The binder covers a surface of a bacterial YD repeat-containing protein where strands present aromatic and aliphatic side chains, flanked by loops that mix hydrophobic and charged residues. All structures and outcomes described here are computed; none has been measured.

Target sequence: MDRIWKARYDAKGNLIAEVDALGHKTEYLNSDDGLPHTIIDATHKSKYLWWNALAQVERFQDCSGKNTCYRYDERQHLVAVTDALNQTTTLERKPGGEVLRI

Starting binder, a 76-residue minibinder: EPRRRKRLAQRLLIAEVFSEYFYDSFRDSSFSPDKVFLIKRLMYRVVERRFERGEEMTPSQIREIFRQFILIFSNF

Backbone model:
Amino acid sequence: MDRIWKARYDAKGNLIAEVDALGHKTEYLNSDDGLPHTIIDATHKSKYLWWNALAQVERFQDCSGKNTCYRYDERQHLVAVTDALNQTTTLERKPGGEVLRI
Amino acid sequence: EPRRRKRLAQRLLIAEVFSEYFYDSFRDSSFSPDKVFLIKRLMYRVVERRFERGEEMTPSQIREIFRQFILIFSNF
């Protein structure tokens, strides 16, 4: 069985690097709680994640610096996504049984 | 130990949801086994932090968080 991936983990068991079959390395910088906040690709470009206290993502920033923001209500349900084009999609679950989709 | 049983039940729900997504989402070679493992660990943290606050997640809530993580980590 030929594994095309190589990975490294820190002492806490968090993924910190992986290399694909083409030699492209991705690095992960983790908080003390093991949540990745910075991901660095093989071209040395970074993506960022911001996490709330419940380990849910509040913000993702891509390599071009564009953000996607996630808003949650007091019951911790996702209620809005504002994408990189500053367009907000609201998510409603009450009337009609709408299910959150990704 | 009622609390311990509830914690185990929550962890079993994660495993059940994870198995469901494995057939539909993770069979594609776009996700490394280590990235799949990362997503699974993140889900355990979400559920445990909710549990520490006295809340139990439903399977629907767990699936919603999995979908969000899959979408986000598809960009790496």
């Amino acid at each position: 069985m030929d594994r095309i991936w190589k990975a490294r983990y820190d002492a806490k068991g968090n993924l910190i690097a992986e290399v694909d079959a083409l030699g492209h390395k991705t690095e992960y910088l983790n908080s003390d709680d093991g949540l990745p906040h910075t991901i660095i690709d093989a071209t040395h470009k970074s993506k960022y994640l911001w996490w709330n206290a419940l380990a849910q993502v509040e913000r993702f920033q891509d390599c071009s610096g564009k953000n996607t923001c996630y808003r949650y209500d007091e019951r911790q349900h996702l209620v809005a996504v504002t994408d990189a084009l500053n367009q907000t999609t609201t998510l409603e679950r009450k009337p009609g049984g709408e299910v959150l989709r990704i | 130990e009622p609390r311990r049983r509830k914690r185990l039940a929550q962890r079993l729900l994660i495993a059940e949801v994870f198995s469901e997504y494995f057939y539909d989402s993770f069979r594609d070679s776009s996700f490394s086994p280590d990235k799949v493992f990362l997503i699974k660990r993140l889900m355990y943290r979400v559920v445990e932090r909710r549990f520490e606050r006295g809340e139990e997640m439903t399977p629907s809530q767990i699936r919603e968080i999995f979908r969000q993580f899959i979408l986000i980590f598809s960009n790496f």

The binder's second helix runs from the target's Tyr9 and Glu18 past Trp51 to Leu54. Its third helix reaches the target's Arg93, Tyr72 and Phe60, and its terminal Phe76 rests on the target's Ile39, Lys47 and Phe60. All mutations are in the binder, and each mutant is compared with the reference, the best design so far.

## Mutant 1: positions 34 and 76

Threonine in place of Asp34, with tyrosine in place of Phe76, gives a predicted loss. Thr34 hydrogen-bonds to the target's Glu18, removing a clash of like charges, but gives up the aspartate's hydrogen bond to the target's Tyr9. Tyr76 no longer meets the target's Phe60. Either change could be responsible.

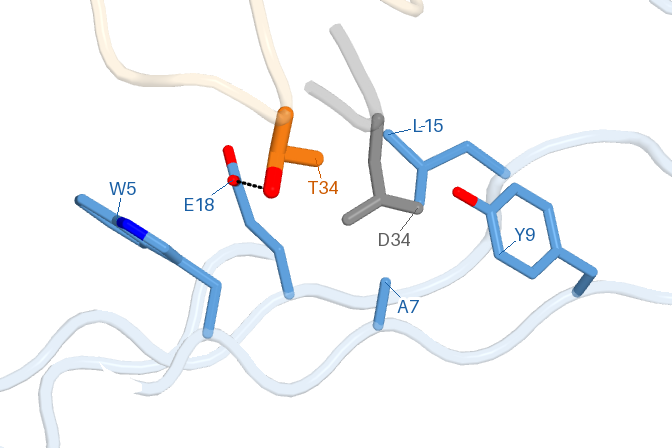
Threonine in place of Asp34 near the target's Tyr9, Leu15 and Glu18, with the old side chain gray, the new one orange and target residues blue. Throughout, dashed lines are the polar contacts of just the one model drawn; the text follows the consensus of the predictions, so the two can differ.

## Mutant 2: positions 32 and 68

With tyrosine in place of Ser32 and serine in place of Gln68, the design comes out behind in the prediction. Hydrogen bonds from these positions to the target's Glu18 and Tyr72 disappear, and the shorter Ser68 bonds to the backbone of the target's Val57 instead. The binder shifts, separating its Asp34 from the target's Tyr9.

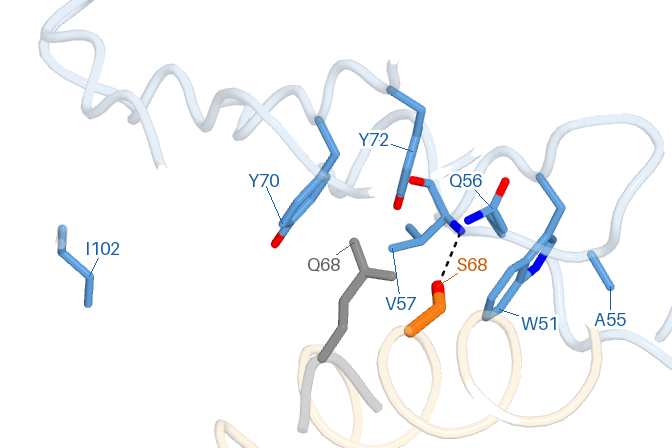
Serine in place of Gln68, with the target's Gln56, Val57, Tyr70 and Tyr72.

## Mutant 3: positions 42 and 50

Isoleucine in place of Leu42 and aspartate in place of Arg50 are together predicted to be severely damaging. Ile42 still lies against the target's Trp51, but the short, acidic Asp50 loses the arginine's contact with the target's Leu54. The binder moves, and its Ser32 and Asp34 lose their hydrogen bonds.

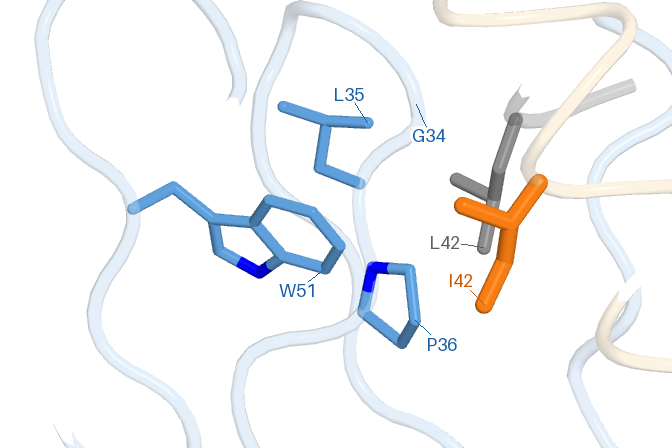
Isoleucine in place of Leu42, beside the target's Pro36 and Trp51.

## Mutant 4: position 64

Glutamine in place of Glu64 is predicted to be tolerated, with no clear change. The salt bridge to the target's Arg93 becomes a hydrogen bond, and Gln64 also touches the target's Leu78. A neutral polar partner apparently suffices in this setting. The reference keeps glutamate.

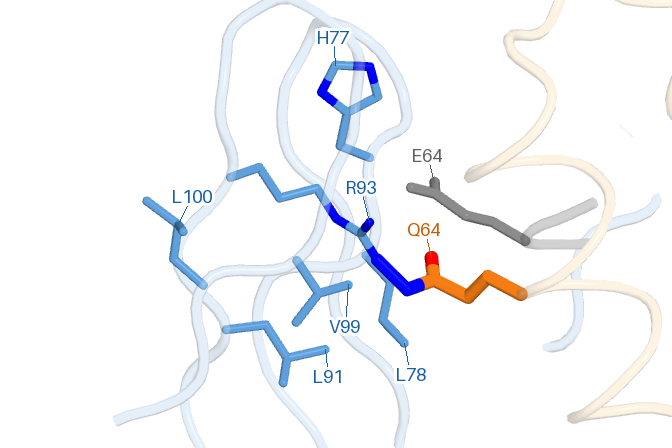
Glutamine in place of Glu64, near the target's Leu78 and Arg93.

## Mutant 5: position 65

Glutamine in place of Ile65 yields a predicted gain. Both side chains merely graze the target's Gln56, although the binder's Phe76 now also reaches the target's Leu49. A polar residue may suit this lightly contacted spot, but the contacts offer little explanation. This mutant becomes the reference.

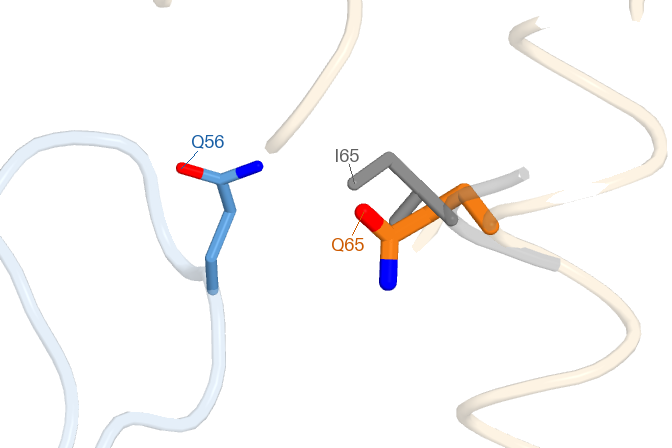
Glutamine in place of Ile65, beside the target's Gln56.

## Mutant 6: positions 49 and 75

Lysine in place of Arg49, combined with glutamine in place of Asn75, is expected to enhance affinity. Lys49 stays against the target's Leu54 but lacks the arginine's salt bridge to Asp33 and hydrogen bond to the Ala53 backbone. Gln75 stays on the target's Phe60, while the backbone hydrogen bond to its Lys47 goes. The binder's Phe76 trades the target's Leu49 for Tyr28.

These contacts do not explain the gain, and neither mutation can be credited alone. Both join Gln65 in the new reference.

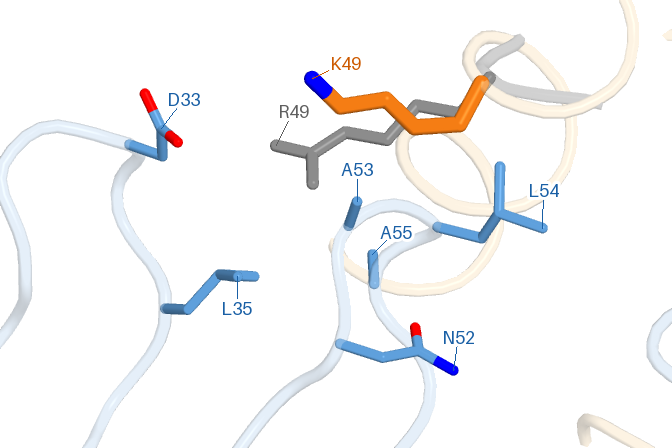
Lysine in place of Arg49, with the target's Asp33, Ala53, Leu54 and Ala55.

## Mutant 7: positions 38 and 60

A predicted loss follows from histidine in place of Leu38 and glutamate in place of Ser60. Leu38 only brushes the target, whereas His38 presses on its Asn14 and Leu15 and hydrogen-bonds to its Gly34 backbone. Glu60 makes little contact. The binder's Asp34 and Phe37 lose the target's Leu15 and Tyr9 respectively, so the new contacts may come at their neighbors' expense.

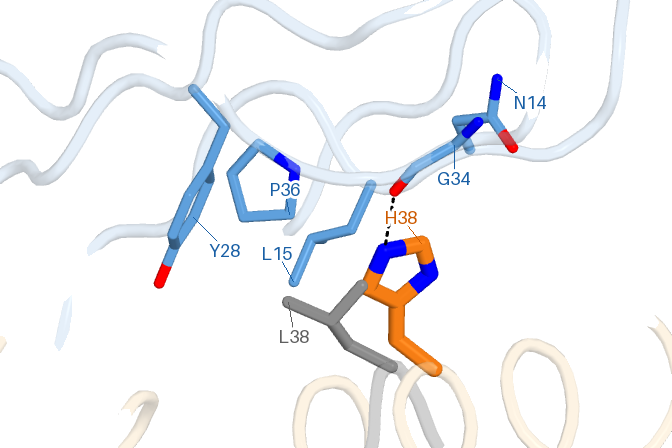
Histidine in place of Leu38, near the target's Asn14, Leu15 and Gly34.

## Mutant 8: positions 38 and 46

Histidine in place of Leu38, now with serine in place of Val46, is expected to reduce affinity. His38 again takes up the target's Leu15 as the binder's Asp34 leaves it. Ser46 exchanges the valine's nonpolar contact with the target's Ala55 for a hydrogen bond to the Leu54 backbone, and the binder's Leu42 slips off the target's Trp51.

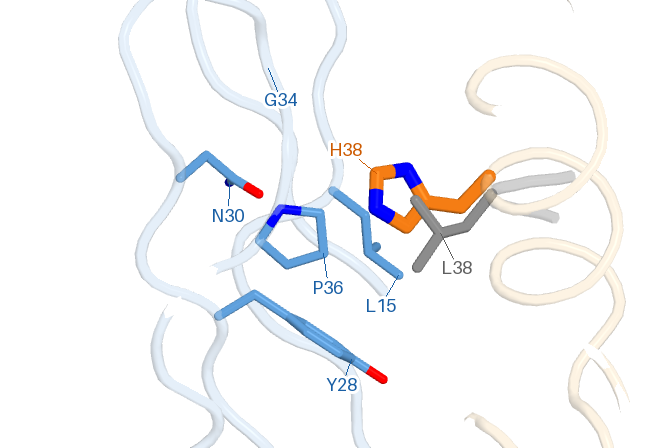
Histidine in place of Leu38, with the target's Leu15, Tyr28 and Pro36.

## Mutant 9: position 76

Isoleucine in place of Phe76 leaves the prediction essentially unchanged. The smaller side chain gives up the target's Tyr28 and Lys47 but retains Ile39 and Phe60, suggesting that this hydrophobic patch does not require an aromatic ring. The reference keeps phenylalanine.

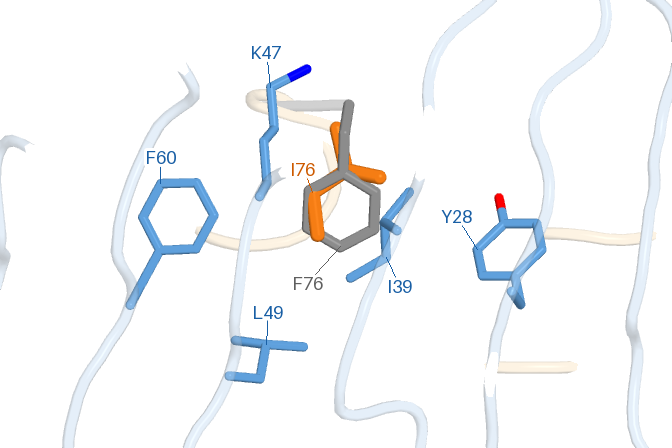
Isoleucine in place of Phe76, among the target's Tyr28, Ile39, Lys47 and Phe60.

## Mutant 10: positions 38 and 50

The mutant with histidine in place of Leu38 and phenylalanine in place of Arg50 comes out behind in the prediction. Phe50 settles against the target's Leu54, Gln56 and Gln76, in a region the arginine now only skims. However, His38 again rests on the target's Leu15, and the binder's Asp34 and Leu42 lose the target's Leu15 and Trp51 respectively.

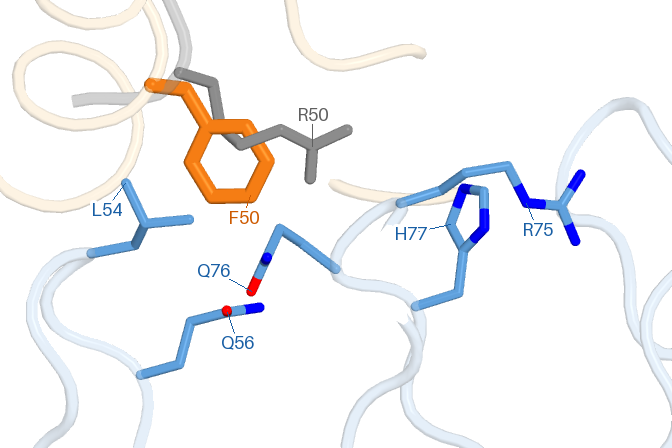
Phenylalanine in place of Arg50, near the target's Leu54, Gln56 and Gln76.

## Mutant 11: positions 38 and 76

Pairing histidine in place of Leu38 with isoleucine in place of Phe76 is predicted to be damaging. Ile76 still covers the target's Ile39 and Phe60, while His38 meets its Asn14 and Leu15. The binder shifts, and its Phe37 leaves the target's Tyr9. Because Ile76 alone is tolerated, histidine is the likely cause, perhaps by displacing the binder's Asp34 from the target's Leu15, a contact missing from every His38 mutant.

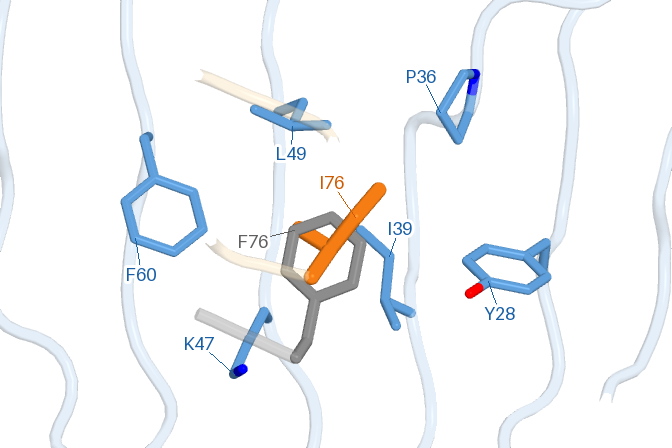
Isoleucine in place of Phe76, with the target's Tyr28, Ile39, Leu49 and Phe60.

## Mutant 12: position 76

Tryptophan in place of Phe76 produces a large predicted loss. It touches the same target residues as phenylalanine, so its partners alone do not explain the result. The larger ring may disturb the fit elsewhere: the binder's Arg41 loses its hydrogen bond to the target's Gly13 backbone.

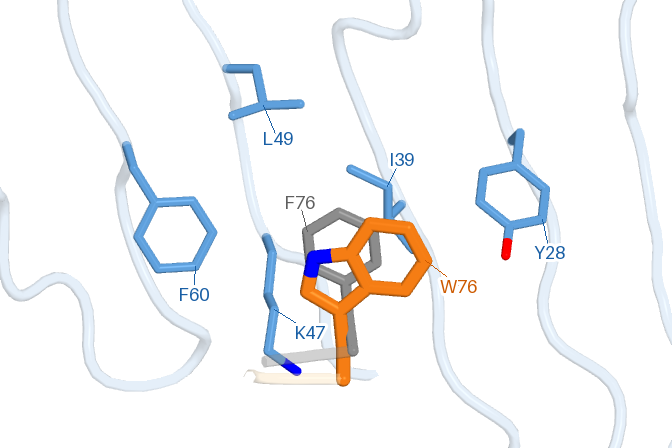
Tryptophan in place of Phe76, among the target's Tyr28, Ile39, Lys47 and Phe60.

## Mutant 13: positions 35 and 64

Asparagine in place of Lys35, with phenylalanine in place of Glu64, is expected to reduce affinity sharply. Asn35, like the lysine, hardly touches the target, but it removes a positive charge near the target's Glu18. Phe64 leans on the target's Leu78 and cannot replace the salt bridge to Arg93. The binder repositions, pulling its Asp34 and Phe37 away from the target's Tyr9.

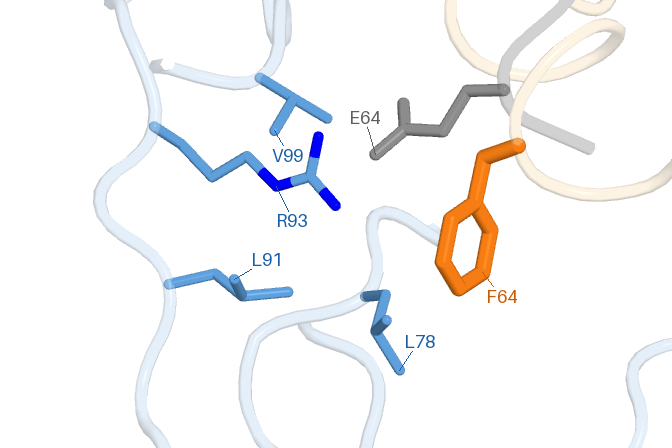
Phenylalanine in place of Glu64, near the target's Leu78 and Arg93.

## Mutant 14: positions 34 and 50

With leucine in place of Asp34 and glutamine in place of Arg50, the design falls far behind in the prediction. Leu34 lies on the target's Ile4, Ala7, Leu15 and Glu18 but cannot hydrogen-bond to Tyr9, which the binder's Phe37 also leaves. Gln50 touches the target's Gln76. As with Thr34, the Tyr9 bond may be worth more than relief from charge repulsion, though neither mutation is tested alone.

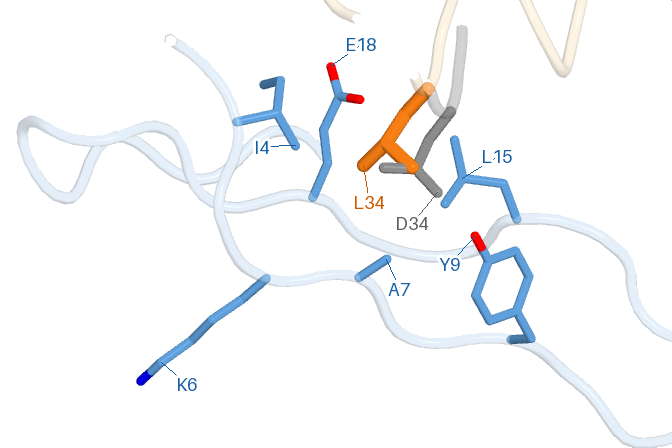
Leucine in place of Asp34, with the target's Ala7, Tyr9, Leu15 and Glu18.

## Mutant 15: position 76

Methionine in place of Phe76 is predicted to be tolerated, bringing neither gain nor loss. Its flexible chain keeps the target's Ile39, Lys47 and Phe60 and reaches Leu49 instead of Tyr28. Moderate size and hydrophobicity seem to matter more here than exact shape. Phenylalanine stays in the reference.

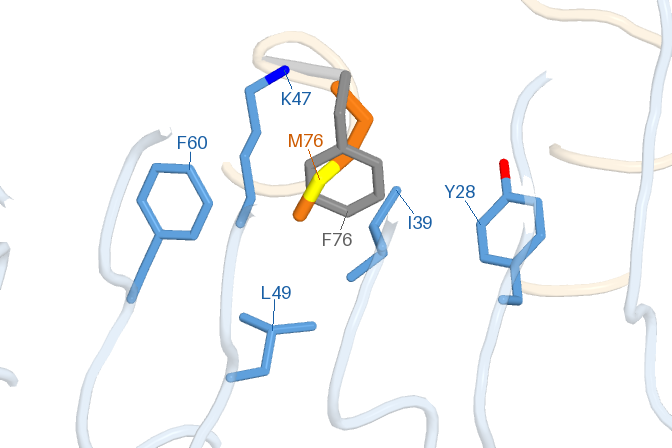
Methionine in place of Phe76, among the target's Ile39, Lys47, Leu49 and Phe60.

## Mutant 16: position 49

Isoleucine in place of Lys49 gives a predicted loss. The branched side chain contacts the target's Leu35 and Ala55 instead of Leu54, which the binder's Arg53 also releases. Farther away, the binder's Asp34 loses packing with the target's Tyr9 and Leu15. This position may prefer a long, positively charged side chain, given the target's nearby Asp33.

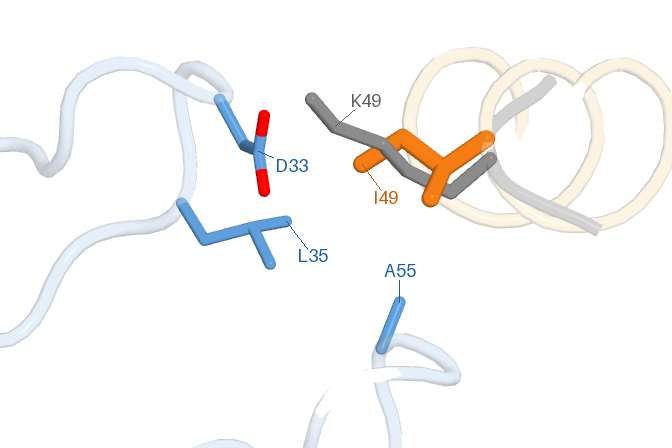
Isoleucine in place of Lys49 near the target's Asp33, Leu35 and Ala55, with the old binder overlaid on the new pose.

## Mutant 17: positions 49 and 50

Tryptophan in place of Lys49 and proline in place of Arg50 are predicted to be highly damaging as a pair. Trp49 keeps contact with the target's Leu54, but Pro50 makes no lasting contact, and the binder's Arg53 loses Leu54. Proline lacks the backbone amide hydrogen that a helix needs, so distortion is plausible, as is a cost from removing both positive charges.

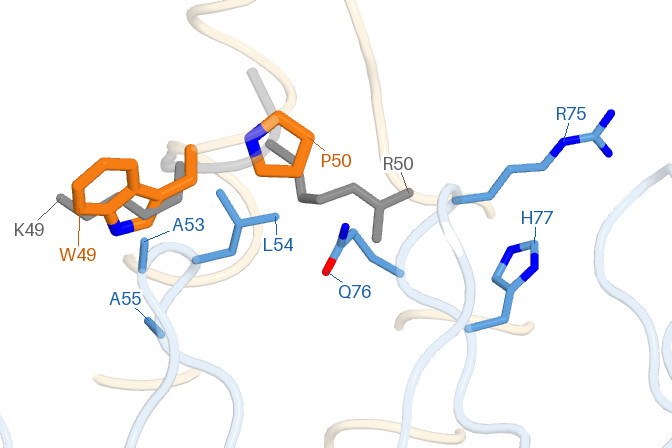
Tryptophan and proline in place of Lys49 and Arg50, near the target's Ala53, Leu54 and Gln76.

## Mutant 18: positions 49 and 64

Glutamine in place of both Lys49 and Glu64 leads to a large predicted loss. Gln49 still rests on the target's Leu54, but Gln64 has no bond to the target's Arg93, unlike in mutant 4. The earlier tolerance of Gln64 casts suspicion on the lost charge at position 49, although that comparison used a different reference and both mutations may contribute.

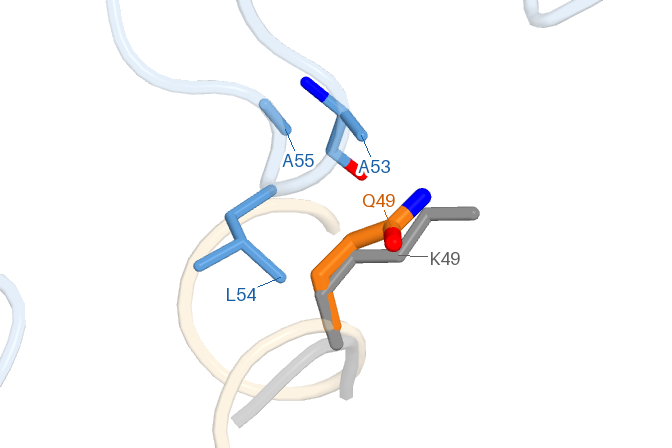
Glutamine in place of Lys49, beside the target's Ala53, Leu54 and Ala55.

## Mutant 19: position 35

Valine in place of Lys35 is expected to reduce affinity. Both residues make only glancing contact with the target's Glu18 and Tyr28, so direct contacts say little. The lysine forms a salt bridge to Glu18 in several other models and may offset the binder's adjacent Asp34; valine can do neither and is also less favorable in a helix.

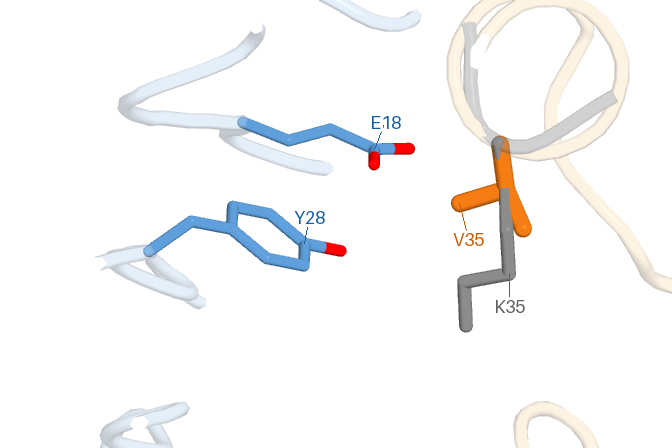
Valine in place of Lys35, near the target's Glu18 and Tyr28.

## What the predictions favor

The best design overall is mutant 6, which carries Lys49, Gln65 and Gln75. It comes out ahead of the starting binder in the prediction, and its interface is modelled with confidence.

Final sequence: EPRRRKRLAQRLLIAEVFSEYFYDSFRDSSFSPDKVFLIKRLMYRVVEKRFERGEEMTPSQIREQFRQFILIFSQF

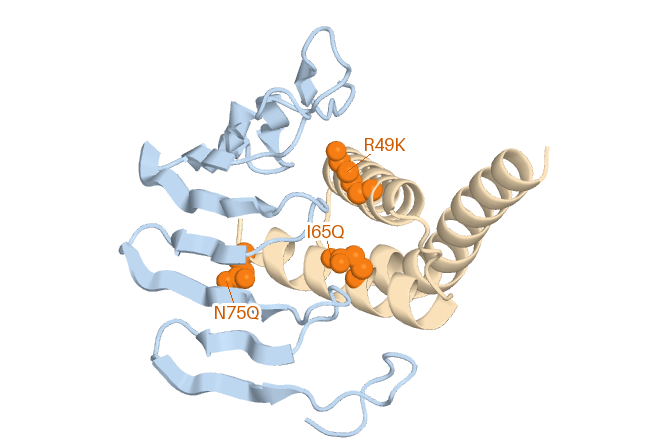
The final complex, with the target pale blue, the binder pale orange and side chains that differ from the start as orange spheres.

The predictions favor a hydrophobic center, with the binder's Leu42, Phe69 and Phe73 on the target's Trp51 and its Ile72 on the target's Val57 and Tyr70, although most of these positions are never varied. At binder position 76, the target's Ile39 and Phe60 accept phenylalanine, isoleucine or methionine.

Around this center, the favored designs keep polar partners. The binder's Ser32, Asp34 and Arg41 hydrogen-bond to the target's Glu18, Tyr9 and Asn14 respectively, while its Glu64 and Gln68 pair with the target's Arg93 and Tyr72. Lysine is preferred at binder position 35, glutamine at 65, and a long basic residue at 49, beside the target's Leu54.

The predictions disfavor tryptophan at 76, valine at 35 and isoleucine at 49. On the weaker evidence of paired mutations, they also disfavor histidine at 38, proline or aspartate at 50, phenylalanine at 64 and replacement of Asp34. Many mutants that fall behind add local contacts while loosening the hold on the target's Tyr9 or Leu15, so preserving that region appears more useful than adding contacts elsewhere.